The target was an RHS repeat protein from Segatella: MIFCKRHIEYKGKDGVPVTLLWSYNYQCPVMKIVGATYNEMKSLSSYVALLGGRNYLPKSILQSIYDIVRNRACQTTAYVYGDRLNLSSVIEPNGYETRYSYDSEGRLESVEDYLGVLHEYSYNFKRK

The starting design was a 64-residue minibinder: EDEVITFDFSDLGEDDENFDEEFDRAFRRFLINQQRIARENPGISRDEKLRAIFRFLFRFFRSR

Structure prediction before any mutation:
């Protein structure tokens, strides 16, 4: 099976470029970079060019790329995935993390940042 | 060999001081929902996942 080796770049309403970087064999976005193009980020670190083809992205490697990129971009957000490719946490532009917890059905149960629980979700369970 | 797909949405939106915050919130909700859909449909291809992101982007910017 031939993989599509693609990243996404778009311009918002003010013309500022936004780059979305993929990983997990080009399956999951792992970084959103405001104020920079893909070519600029690739020139900054060769690890950027290697992200898309990785089968697995350790958080430490994602964190390292995030630290390099955020010094050059306006805003950088990193998306951390768990073993089942669920969004497990987000490294915010300010460097703090927002954590996402899921119930046994895979539904989002809570969102928590460094200040505490931001949101909790209750679902109406069917009686039968 | 990496390709970049480029979209230009600069003509679709109005200036909005909350735009970036609204996009981030919507995009994270989209990512969470895509994982659930993928778990429920294990045959989803990489191209289908990419197309879902395109659909999200077009819908978000058009709704603005």

In the starting model, the site had two parts. The binder's strand paired, backbone to backbone, with the target from Lys5 to Lys11. Its two helices covered a largely hydrophobic surface that included the target's Trp22, Pro29, Tyr79, Leu87 and Tyr100. All the structures and effects we will look at were computed, and none was tested at the bench.

## Variant 1: R46Q+I53M

R46Q+I53M, in the binder's second helix, was predicted to improve binding. Gln46 kept the arginine's hydrogen bond to the backbone of target Asn25 and its contact with Gln27, but let go of Phe3. Met53 stayed against target Trp22 and lost Pro29. Binder Arg39 also gained a hydrogen bond to the backbone of target Gly106. Neither mutation could be credited alone, and the pair became the baseline.

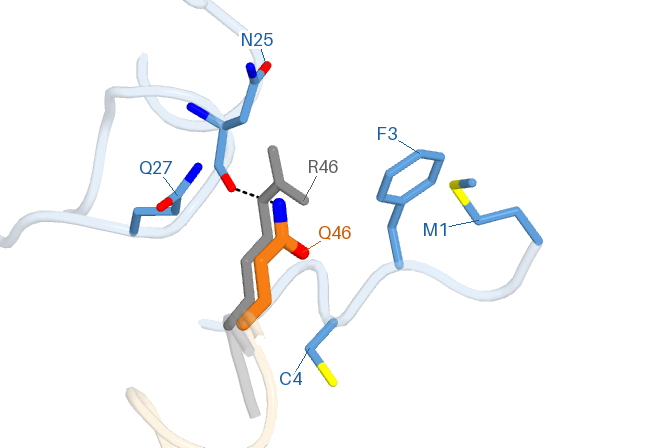
R46Q near target Phe3, Asn25 and Gln27, with the old side chain gray, the new one orange and target residues blue. Here and below, any dashes link polar atoms that lie close in one sampled model; a bond that most other predictions lack is treated as absent in the text.

## Variant 2: Q35R+R39F

With Q35R+R39F, in the first helix, computed binding went down. Arg35 kept the glutamine's contacts and added a hydrogen bond to the backbone of target Leu85. Phe39 lay against target Arg84 and Glu105, but its ring could not replace the hydrogen bond to Gly106. That loss may have outweighed the gains.

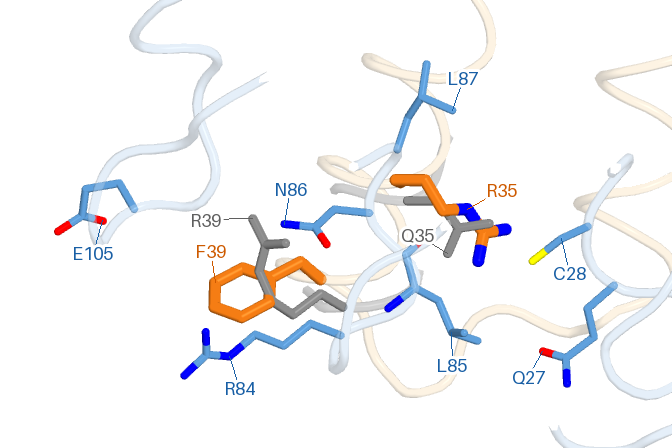
Q35R+R39F beside target Arg84, Leu85, Asn86 and Glu105.

## Variant 3: F9D+S10W

F9D+S10W, in the loop after the binder's strand, ranked worse. Phe9 had rested on target Tyr10 and paired with the backbone of Lys11, while Ser10 had only grazed the target. Neither replacement held a lasting contact, and binder Phe7 lost its own backbone bond to target Lys11, suggesting that this end of the pairing had frayed.

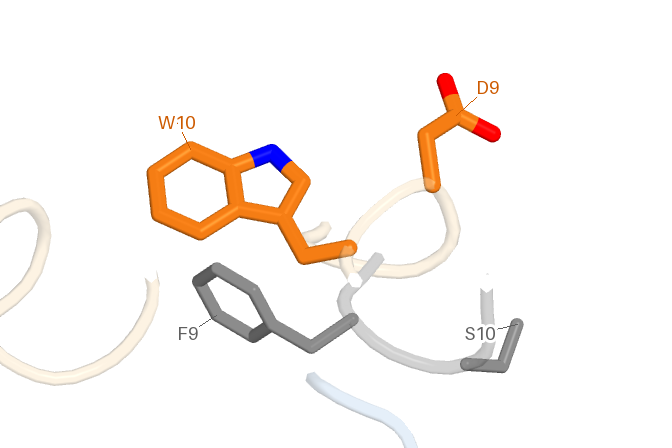
F9D+S10W, with the old binder superimposed on the new pose.

## Variant 4: R28E

The R28E variant was predicted to bind more tightly and became the baseline. From the first helix, Arg28 had touched target Val90, hydrogen-bonded to Tyr100 and formed a salt bridge with Glu92. Glutamate kept the first two interactions but put a negative charge beside Glu92. We would normally expect a penalty for that, so these contacts did not explain the gain.

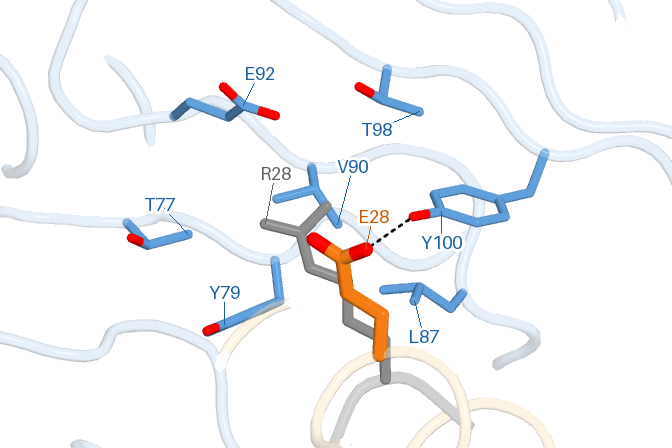
R28E among target Val90, Glu92 and Tyr100.

## Variant 5: I32R

I32R was predicted to impair binding severely. Ile32, in the first helix, had nestled among target Leu87, Tyr100 and Leu108. Arginine kept the first two and traded Leu108 for Tyr102. The likely cost was placing a charge in a patch suited to a compact hydrocarbon side chain.

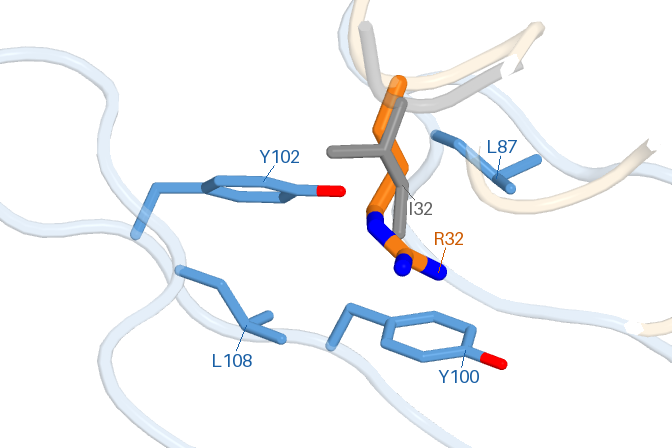
I32R with target Leu87, Tyr100, Tyr102 and Leu108.

## Variant 6: T6N

The strand mutation T6N ranked worse than the baseline. Threonine had only brushed target Glu9, whereas asparagine formed a hydrogen bond with it. Beta-branched threonine favors strands more than asparagine does, which may have mattered more than the added bond.

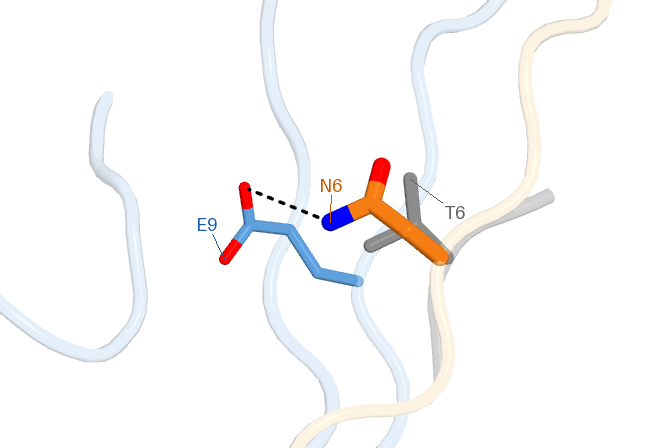
T6N next to target Glu9.

## Variant 7: F27W+L57V

F27W+L57V, one mutation in each helix, ranked far worse. Phe27 had contacted target Leu20 and Tyr79, and Leu57 had met target Tyr10. The variant could not be placed reliably on the target, so there were no new contacts to interpret. A larger ring combined with a shorter side chain may have upset the packing.

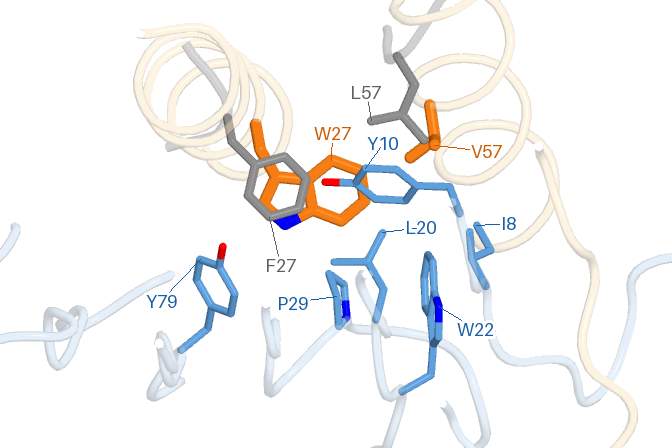
F27W+L57V with target Tyr10, Leu20, Trp22 and Tyr79.

## Variant 8: F61I

Computed binding fell steeply with F61I. Near the end of the second helix, Phe61 had covered target Tyr10 and Gly12, but isoleucine found no steady partner. Binder Phe27 and Glu28 also lost contact with target Leu20 and Val90, respectively. The reach and flat face of the ring probably helped seat the helices.

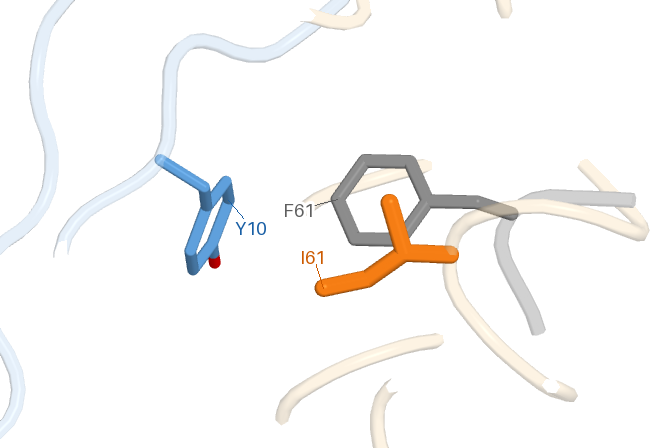
F61I near target Tyr10, with the old binder overlaid on the new pose.

## Variant 9: D2E+Q35P

The D2E+Q35P variant was predicted to bind more weakly. Near the binder's N terminus, Glu2 preserved the hydrogen bonds to target His7, Tyr26 and Tyr38, but of these rings it packed only against Tyr26. Pro35 kept target Leu85 and exchanged Tyr81 for Asn86. Looser packing or proline's strain on the first helix could have been responsible.

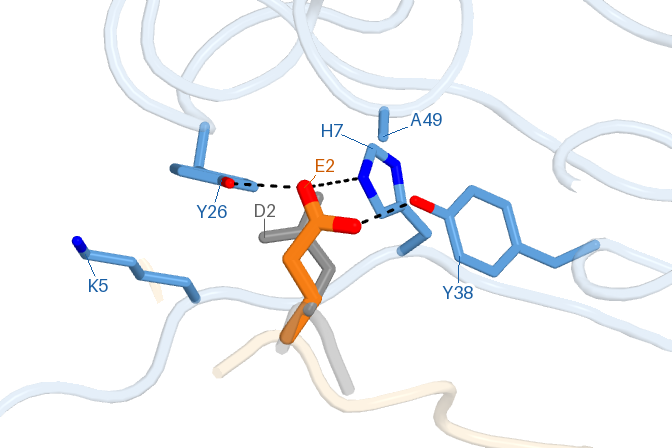
D2E beside target His7, Tyr26 and Tyr38.

## Variant 10: L57M

L57M ranked far worse. Methionine touched target Tyr10 just as leucine had, although elsewhere binder Asp2 slipped off target Tyr38 and binder Gln46 lost a hydrogen bond to the backbone of target Tyr26. Leucine's shape may have fitted better, but the local contacts did not account for so large a drop.

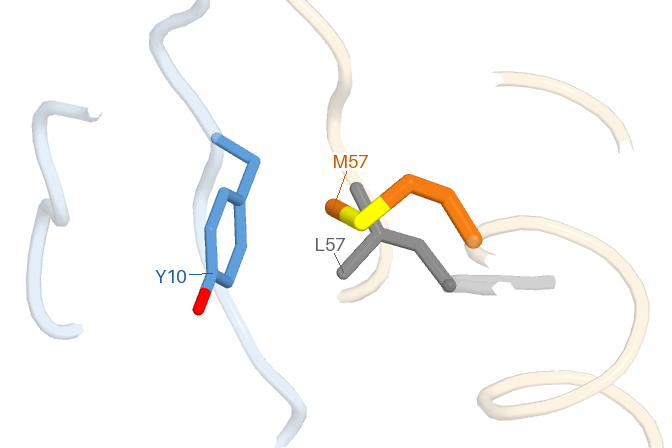
L57M against target Tyr10.

## Variant 11: G13D+D47R

G13D+D47R was predicted to impair binding greatly. In the binder's loop, Gly13 had made a backbone hydrogen bond to target Lys13, and in the second helix Asp47 had lightly touched target Arg6. Both contacts disappeared. The loop may have needed glycine's flexibility, or target Arg6 may have repelled the new arginine.

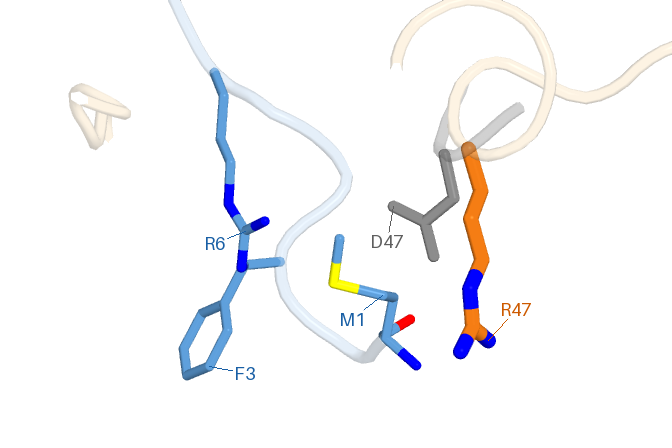
D47R near target Met1, Phe3 and Arg6.

## Variant 12: L57V

On its own, L57V lowered computed binding. Valine still reached target Tyr10, but it is shorter than leucine and less suited to a helix, either of which might have hurt. The drop was smaller than with F27W+L57V, suggesting that the tryptophan had added to the damage there.

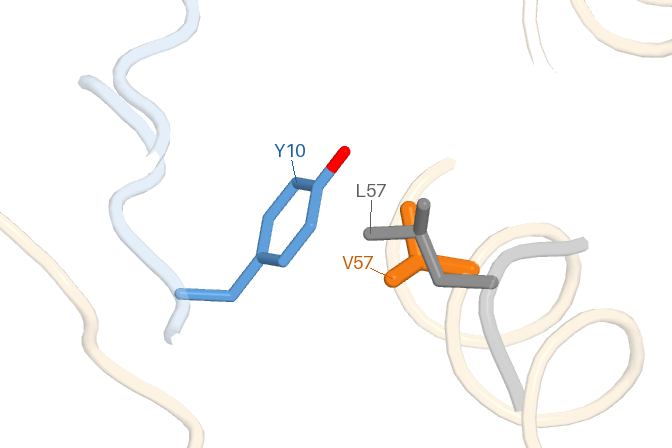
L57V beside target Tyr10.

## Variant 13: D2N

With D2N, the binder was predicted to bind more weakly. Asp2 had hydrogen-bonded and packed with target His7, Tyr26 and Tyr38, whereas asparagine merely skimmed target Arg6. Binder Glu3 gained a salt bridge to target Lys42 but lost its backbone bond to Lys5. Since aspartate and asparagine are similar in size, the charge probably held this anchor in place.

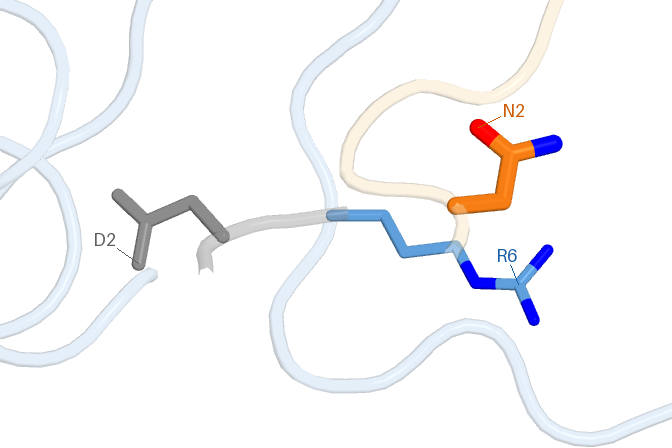
D2N near target Arg6, with the old binder superimposed on the new pose.

## Variant 14: E1K

E1K, at the binder's N terminus, ranked worse. Glutamate had made glancing contact with target Lys5, and lysine made none that lasted. Repulsion between the two lysines was plausible, though so faint a contact offered little evidence.

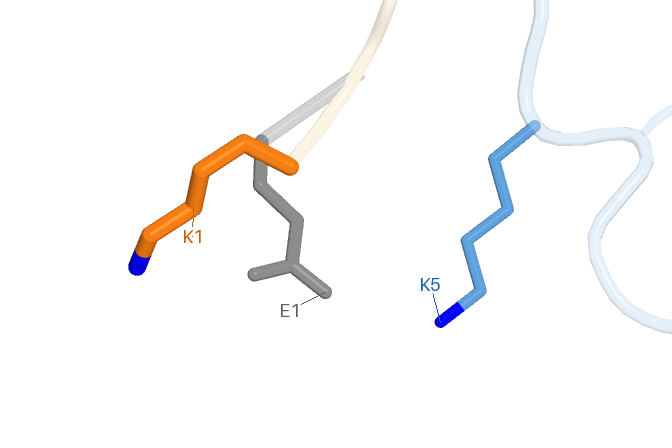
E1K near target Lys5.

## Variant 15: F23M

Computed binding went up with F23M, which joined the baseline. In the first helix, Phe23 had leaned on target Tyr10 and Lys32, and methionine hardly reached either. Meanwhile, binder Phe27 gained contact with target Lys32. The slimmer side chain may have let that neighboring ring settle more favorably.

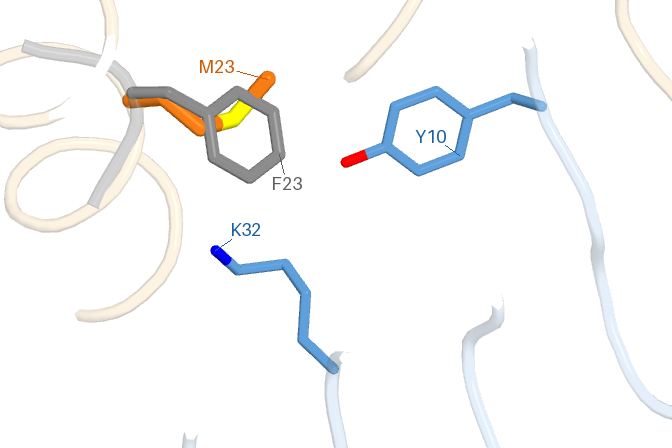
F23M with target Tyr10 and Lys32.

## Variant 16: Q46F

The Q46F variant was predicted to bind far more weakly. In the baseline, Gln46 hydrogen-bonded to the backbone of target Cys4 and Tyr26. Phenylalanine instead lay against target Cys28 and Pro29, and the whole binder shifted. A ring with no polar group apparently could not provide the same tether.

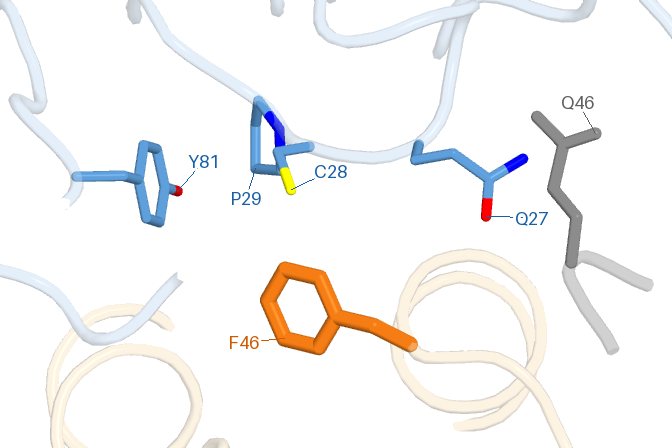
Q46F near target Gln27, Cys28, Pro29 and Tyr81, with the old binder overlaid on the new pose.

## Variant 17: F9Y

F9Y was predicted to impair binding. Tyrosine retained both the packing against target Tyr10 and the backbone bond to Lys11, so the contacts left the result unexplained. One possibility was that the added hydroxyl was costly to shield from water.

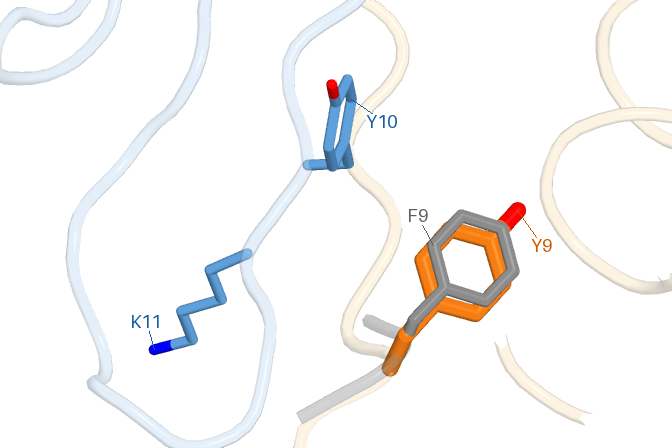
F9Y beside target Tyr10 and Lys11.

## What the predictions favored

The best design came from variant 15, carried F23M+R28E+R46Q+I53M and ranked far better than the start: EDEVITFDFSDLGEDDENFDEEMDRAFERFLINQQRIARENPGISQDEKLRAMFRFLFRFFRSR

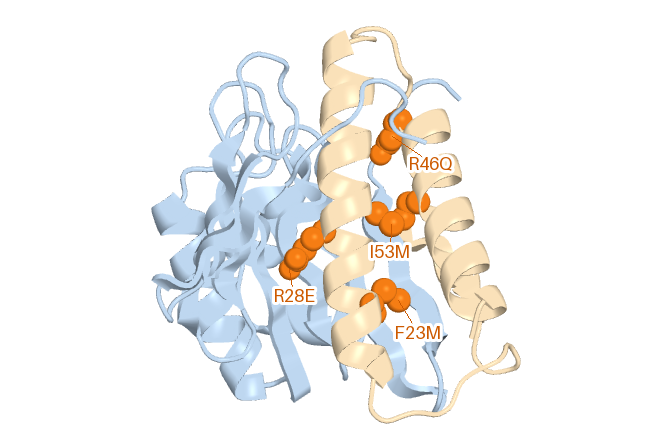
The final complex, with the target pale blue, the binder pale orange and the mutated side chains as orange spheres.

The predictions favored a binder whose residues 3 to 9 paired with the target's backbone from Lys5 to Lys11. Along that stretch of the binder, they preferred strand-forming threonine at 6 and phenylalanine at 9. Just before it, they favored an acidic tip, with Asp2 meeting target His7, Tyr26 and Tyr38.

On the helices, they favored closely fitted hydrophobic side chains: binder Phe27 against target Leu20 and Tyr79, binder Ile32 in the patch around target Leu87, and binder Leu57 and Phe61 on target Tyr10. Methionine outranked phenylalanine at binder position 23, and glutamate outranked arginine at 28 despite the lost salt bridge. Position 46 suited a polar side chain able to bond to the target's backbone, though the gain from Gln46 was never separated from that of Met53.

The changes to avoid in the binder, on these predictions, were a positive charge at 32, an aromatic ring at 46, loss of the ring at 61, and even conservative swaps at 2, 9 and 57. An added hydrogen bond was not enough to guarantee better computed binding.